The target is prefoldin subunit beta: MAENKLPEQQILMQFQAYQEQLQSILLQKENLRMQTLEMEKALEELEASKEKTAFKIVGPIMIKKTVDEIRTEMKERKESYELRVKTLNAAEERVSKKLKEMEDEIRKLVGK

The starting design is a 73-residue minibinder: DEEAEAIARFRAAFAKVIEAIAKNPSNDILESLVKELTPQAEQILKSLNDGQGRRRMRSALRTLRFLERLLDD

Predicted starting complex, target first:
């Protein structure tokens, strides 16, 4: 891979690189989805407990906070994750389109 | 390490597929090479624990499966 002497080799290497990029995007989206679900579940349990305070873990420490503070922070973080997912969706669309274009290029290489 | 040797062998064989495409071989030769490599990639992926290595092998497998479909048509 350090030395690429053939145009066909360059196309296939780029194709594989875009495939790896797509896999990375999909993994990042899944991780964000899982974190969002965990936050939603934690909030549901907090509301059901009817407690007025809970603890937020910040690195090596735990900080006591009201349920209202936790709710606000979780909602803001969920919105941030949703925005990041939208950015990843746009990137996914661009990479997928490029991959389809490269499939056409590879088809021509093999069809010769 | 047995895993490392299998990966190295697979990569050397995959380079031959790339060279074959560049030389414009018959579809039968290219198809034979691709069909030989696909199960090797699947076997390596089944045992591979390294996240980056898994991503690269999955990409190679998708490329081989794409070529296989293309050559069948």
């Amino acid at each position: 891979m350090a030395e690429n002497k053939l145009p066909e080799q360059q196309i296939l290497m780029q194709f594989q690189a875009y495939q790896e990029q797509l896999q990375s995007i999909l993994l990042q989206k899944e991780n964000l989805r899982m974190q969002t679900l965990e936050m939603e579940k934690a909030l549901e349990e907090l509301e059901a407990s009817k407690e007025k305070t809970a603890f937020k873990i910040v690195g090596p420490i735990m900080i006591k906070k009201t349920v209202d503070e936790i709710r606000t922070e979780m909602k803001e973080r969920k919105e941030s994750y949703e925005l990041r997912v939208k950015t990843l969706n746009a990137a996914e669309e661009r990479v997928s389109k490029k991959l389809k274009e490269m499939e056409d290029e590879i088809r021509k290489l093999v069809g010769k | 390490d047995e895993e490392a040797e299998a990966i190295a062998r697979f990569r050397a064989a995959f380079a031959k597929v790339i060279e074959a495409i560049a030389k414009n071989p018959s579809n039968d030769i290219l198809e034979s090479l691709v069909k030989e490599l696909t199960p090797q990639a699947e076997q390596i992926l089944k045992s591979l624990n390294d996240g980056q290595g898994r991503r690269r092998m999955r990409s190679a497998l998708r490329t081989l499966r794409f070529l296989e479909r293309l050559l069948d048509d």

The site lies mainly on two helical stretches of the target, Glu8 to Leu27 and Glu103 to Leu109, and on the neighbouring loops. Nobody has measured binding here; all structures and outcomes are computed predictions. Each trial edits the binder and is compared with the baseline, the best design so far.

Q: Does asparagine in place of Arg62 make this a weaker binder?

A: No, it is predicted to be equivalent, so the baseline stays. Neither version can be placed reliably on the target, leaving no contacts to interpret.

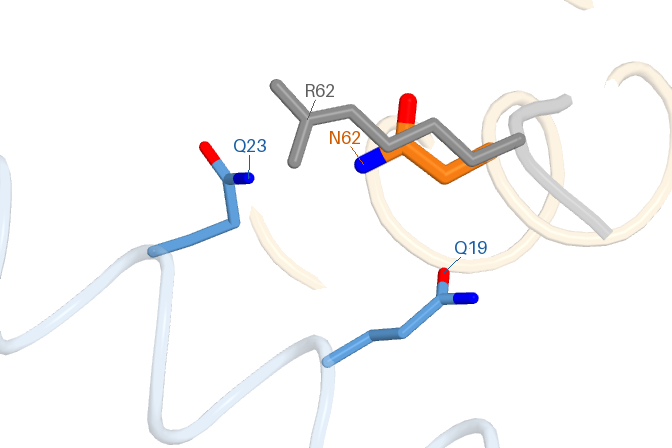
Asparagine (orange) in place of Arg62 (gray), with target Gln19 and Gln23 (blue). Each close-up shows one of several predicted models, with close polar atoms joined by dashes; the text goes by what most predictions agree on, which may be fewer bonds.

Q: Would methionine in place of Ala60 improve the design?

A: Yes, it is a predicted improvement and becomes the baseline. The binder now takes a definite position, with Met60 on helix 3 grazing target Gln16. The longer side chain may help seat the helix, though so light a contact explains little.

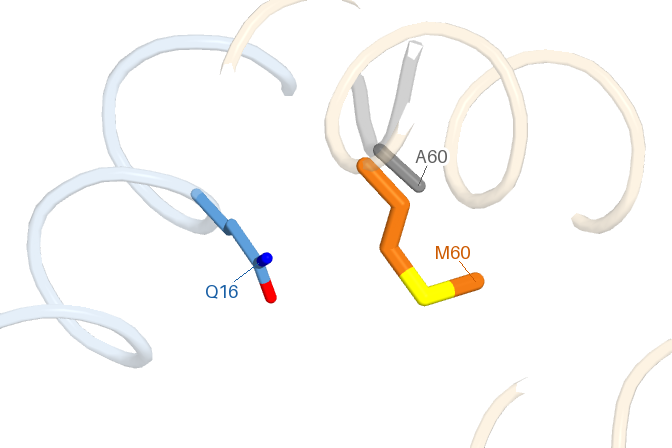
Methionine in place of Ala60, with target Gln16.

Q: Do arginine in place of Asn27, valine in place of Arg55 and asparagine in place of Arg62 together strengthen or weaken binding?

A: They are predicted to strengthen it, and all three are kept. Arg55 only skims the target, whereas Val55 rests against its Gln23, Ser24 and Leu27, plausibly a good fit for a compact nonpolar group. Arg27 gives up a hydrogen bond to the backbone of target Val110, and Asn62 makes only light contact. Elsewhere, binder Ala22 meets target Gln9, and helix 3 trades hydrogen bonds with target Gln19 and Gln23 for bonds with Gln16. No single edit can take the credit.

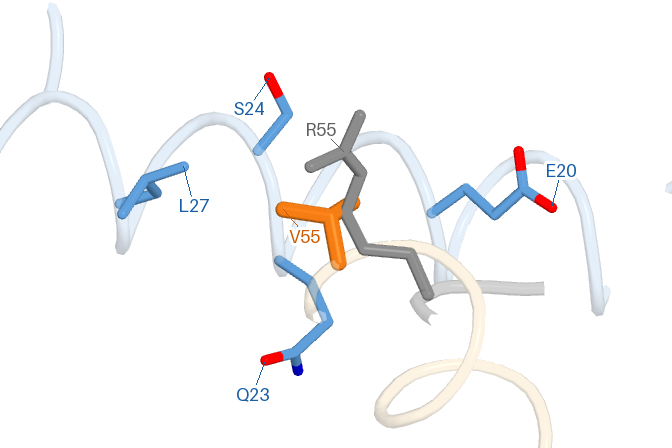
Valine in place of Arg55, with target Glu20, Gln23, Ser24 and Leu27.

Q: How does alanine in place of Arg27 compare with the baseline?

A: It probably matches it, and arginine stays. This helix 2 residue loses only faint contact with target Val110 and Gly111, which seems dispensable.

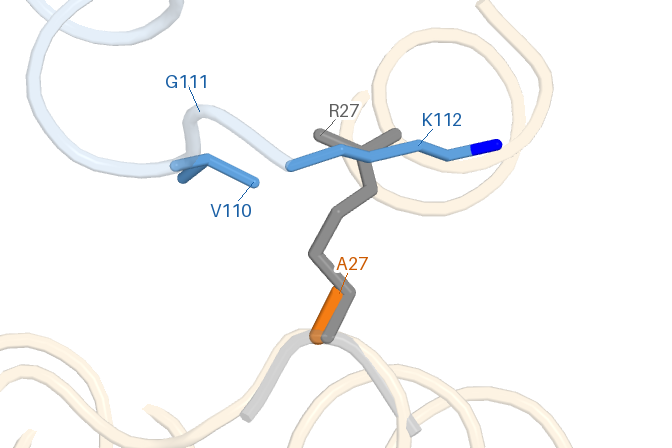
Alanine in place of Arg27, with target Val110, Gly111 and Lys112.

Q: Does phenylalanine in place of Ala22 weaken the binder?

A: Yes, predicted binding is weaker, so the edit is dropped. Ala22, on helix 1, fits against target Leu6 and Gln9; the ring meets target Glu8 and Leu12 instead. Binder Ile18, Leu30 and Leu70 also lose contacts, suggesting that the bulk shifts the interface.

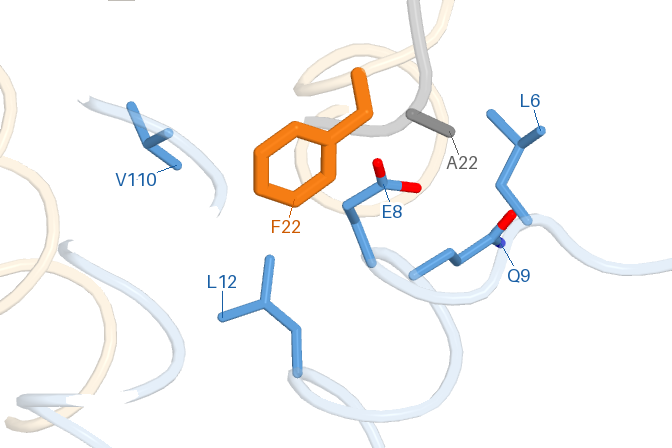
Phenylalanine in place of Ala22, with target Leu6, Glu8, Gln9, Leu12 and Val110.

Q: Would threonine in place of Phe14 be an improvement?

A: No, it is a large predicted setback. The ring on helix 1 lies against target Gln16, while threonine, probably too short to reach, makes no lasting contact.

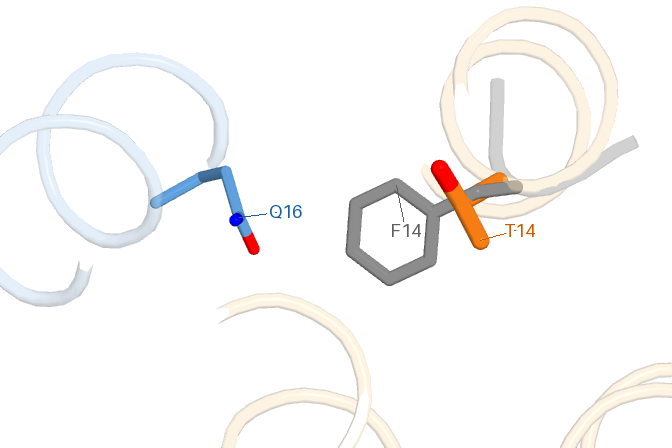
Threonine in place of Phe14, with target Gln16.

Q: Is glycine in place of Ser59 expected to strengthen or weaken binding?

A: It is expected to strengthen it, and joins the baseline. Serine hydrogen-bonds to target Gln16 and presses on Gln19 and Glu20, all of which glycine merely brushes. However, binder Val55 and Arg56 now settle against target Glu20, so removing the side chain may let helix 3 sit closer.

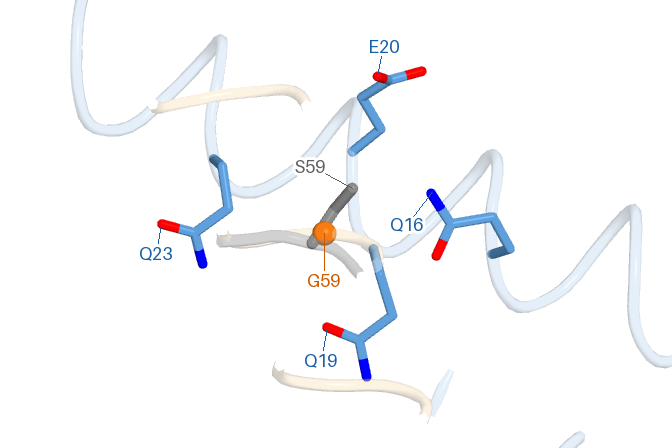
Glycine in place of Ser59, with target Gln16, Gln19, Glu20 and Gln23.

Q: How does the binder fare with serine in place of Met60 and glutamine in place of Leu70?

A: It probably falls far below the baseline, and neither edit is kept. Ser60 hydrogen-bonds to target Gln16 but lacks methionine's packing. Gln70 gains a hydrogen bond to target Arg107 but loses target Ile106. Polar bonds seem a poor exchange for nonpolar contact here, though this trial cannot separate the edits.

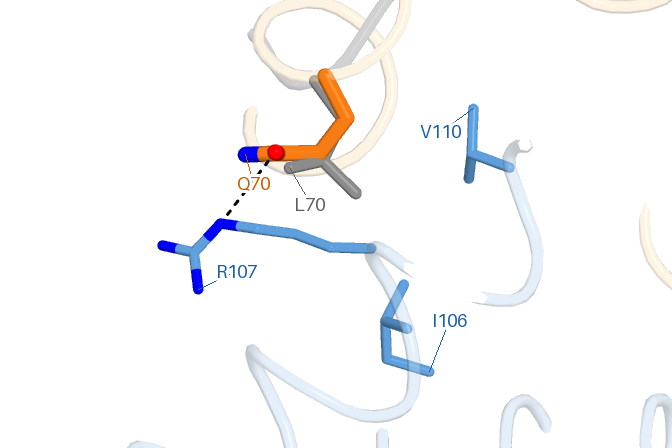
Glutamine in place of Leu70, with target Ile106, Arg107 and Val110.

Q: Is the binder weaker with lysine in place of Glu19?

A: No, it is modelled as equivalent, and the baseline stands. Either charge at this helix 1 position just skims the target's neutral Gln9.

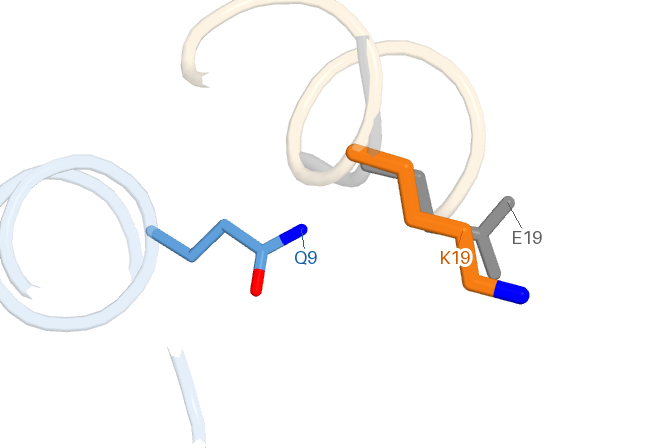
Lysine in place of Glu19, with target Gln9.

Q: Would glutamine in place of Arg65 improve on the baseline?

A: No, the prediction is a sideways move, so arginine stays. Neither side chain holds onto the target, and a new hydrogen bond from binder Asn62 to target Gln19 brings no evident benefit.

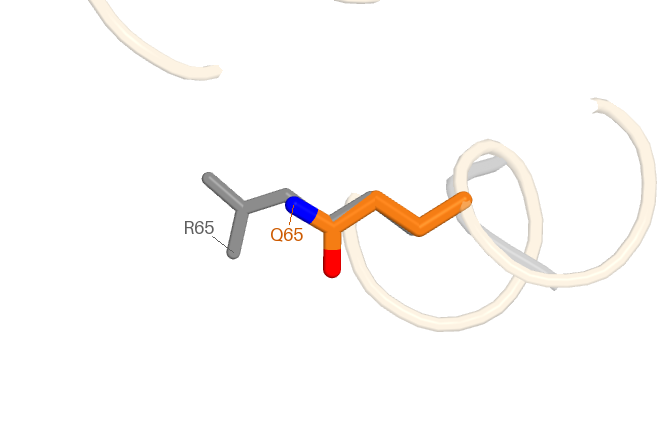
Glutamine in place of Arg65, with no target residue near enough to draw.

Q: Does proline in place of Leu70 strengthen or weaken binding?

A: Neither; predicted binding stays about the same, and leucine remains. Leucine lies against target Ile106, Arg107 and Val110, whereas proline hardly reaches Arg107, and helix 1 contacts reshuffle. Proline usually disrupts helices, but may be tolerated so near the end of helix 3.

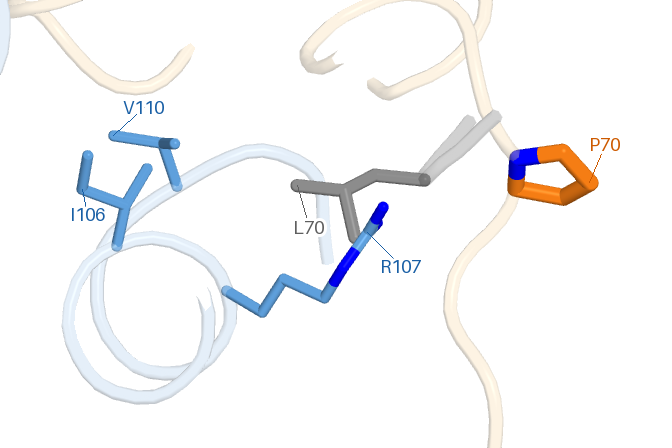
Proline in place of Leu70, with target Ile106, Arg107 and Val110.

Q: How does glycine in place of Val55 compare with the baseline?

A: It probably underperforms by a wide margin. Valine covers target Glu20, Gln23, Ser24 and Leu27, while glycine keeps only a trace of contact with Gln23, apparently leaving the patch unfilled.

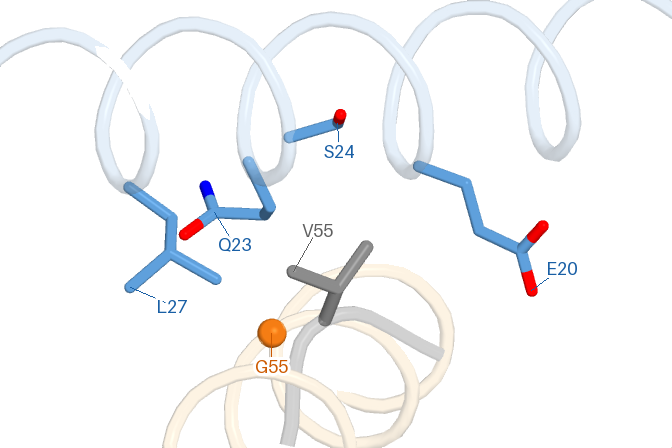
Glycine in place of Val55, with target Glu20, Gln23, Ser24 and Leu27.

Q: Does methionine in place of Thr63 make a weaker binder?

A: Yes, according to the prediction. Both residues touch target Phe15 from helix 3, but methionine reaches target Leu12 and forfeits the hydrogen bond to target Gln16. Binder Ile18 and Ile21 lose contacts too, so the missing hydroxyl or the added length could be responsible.

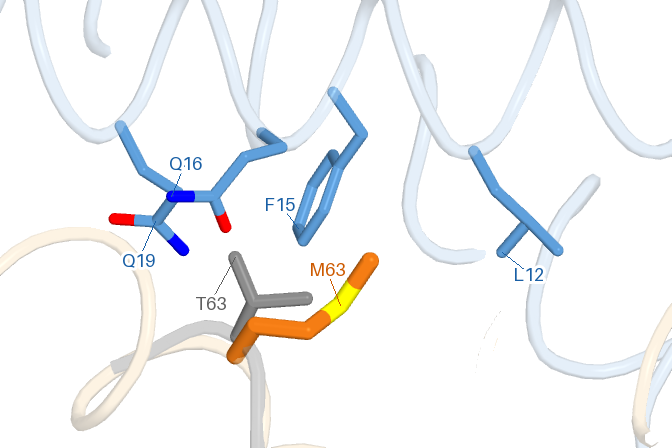
Methionine in place of Thr63, with target Leu12, Phe15, Gln16 and Gln19.

Q: Would glutamine in place of Met60 improve the design?

A: No, it is a predicted setback. Packing and a backbone hydrogen bond with target Gln16 persist, so the local contacts do not explain it. Farther away, binder Ile21 loses target Glu8, and binder Leu30 loses target Val110.

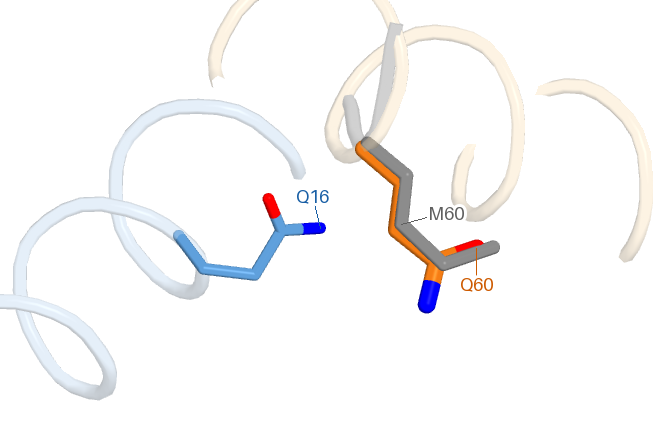
Glutamine in place of Met60, with target Gln16.

Q: Is phenylalanine in place of Val55 predicted to strengthen or weaken binding?

A: It is predicted to weaken it greatly. The ring keeps target Glu20, Ser24 and Leu27 but loses Gln23, and binder Ile18 parts from target Met13. Taken with glycine and the original arginine, this suggests a patch suited to a compact side chain.

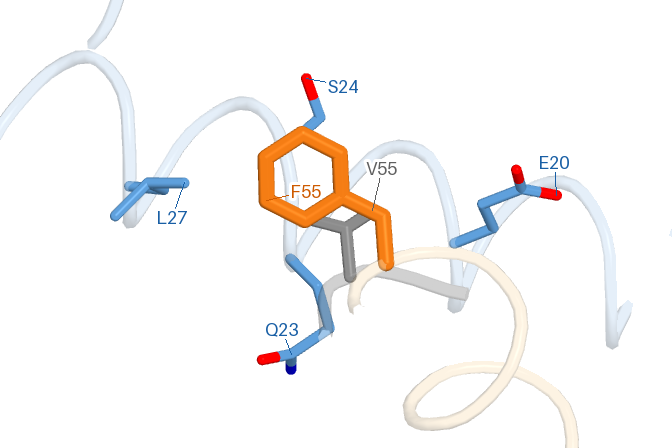
Phenylalanine in place of Val55, with target Glu20, Gln23, Ser24 and Leu27.

Q: How does threonine in place of Glu19 affect the binder?

A: It probably matches the baseline and is not adopted. Like glutamate and lysine, threonine only grazes target Gln9.

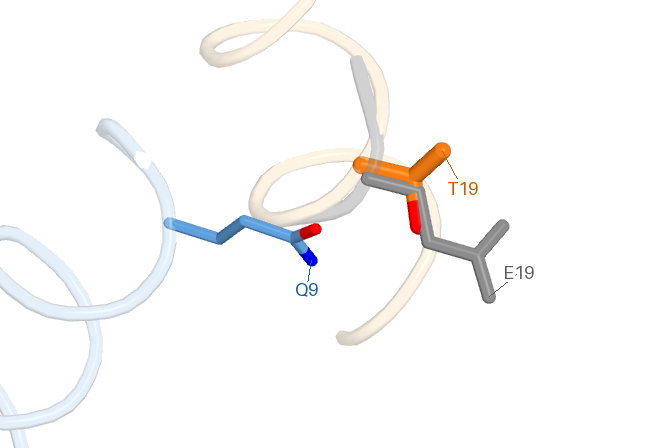
Threonine in place of Glu19, with target Gln9.

Q: Do glycine in place of Val17 and lysine in place of Glu19 weaken the binder?

A: No, predicted binding is stronger, and both are kept. Gly17 gives up a light touch on target Leu12, while Lys19 now rests on target Gln9. Binder Ile21 moves from target Glu8 to Val110, and binder Pro25 gains a backbone hydrogen bond with target Gly111, although binder Leu70 and Leu71 lose contacts. Since lysine alone makes no difference, Gly17 seems necessary, perhaps letting helix 1 resettle, with or without lysine's help.

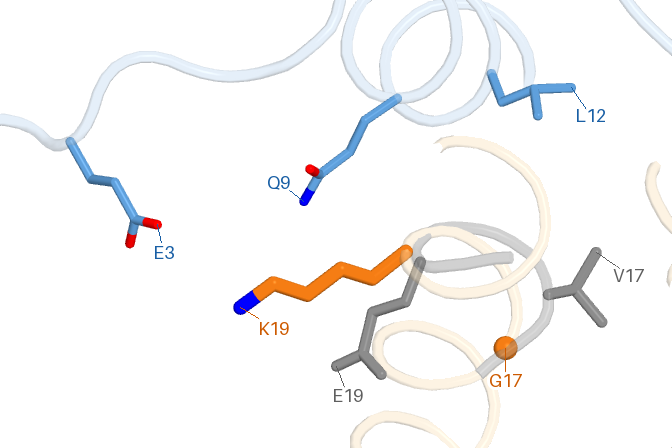
Glycine in place of Val17 and lysine in place of Glu19, with target Glu3, Gln9 and Leu12.

The best design carries Gly17, Lys19, Arg27, Val55, Gly59, Met60 and Asn62. It is predicted to be far better than the start, with a confidently modelled interface.

Its sequence is: DEEAEAIARFRAAFAKGIKAIAKNPSRDILESLVKELTPQAEQILKSLNDGQGRVRMRGMLNTLRFLERLLDD

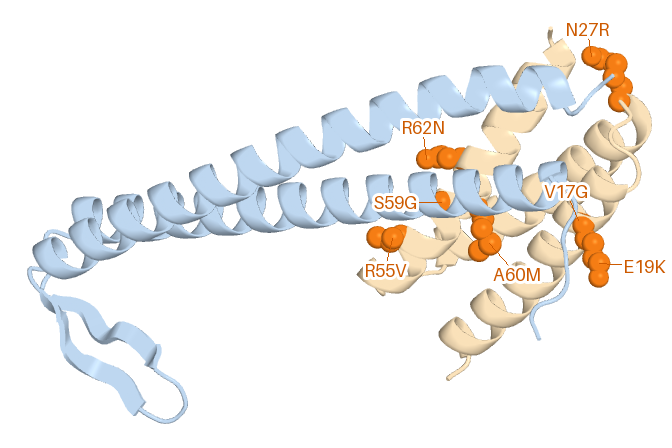
The final complex, with the target pale blue, the binder pale orange and side chains that differ from the start as orange spheres.

The predictions favor a binder that surrounds target Gln16 with an aromatic ring at position 14, methionine at 60 and a small hydroxyl-bearing residue at 63. They also favor a compact nonpolar residue such as valine at 55, against target Glu20, Gln23, Ser24 and Leu27. Small residues suit binder positions 22 and 59, and also 17 when tried alongside Lys19.

Further modelled support, untested by edits, comes from binder Ile18 on target Gln9, Leu12 and Met13, and binder Phe66 on target Phe15, Glu103 and Ile106. Binder Arg69 and Asp73 add salt bridges to target Glu103 and Arg107, respectively.

Binder positions 19, 27, 65 and 70 tolerate the single edits tried. The predictions argue against bulk at 22 or 63, losing the ring at 14, polar replacements at 60, and either emptying or overfilling position 55.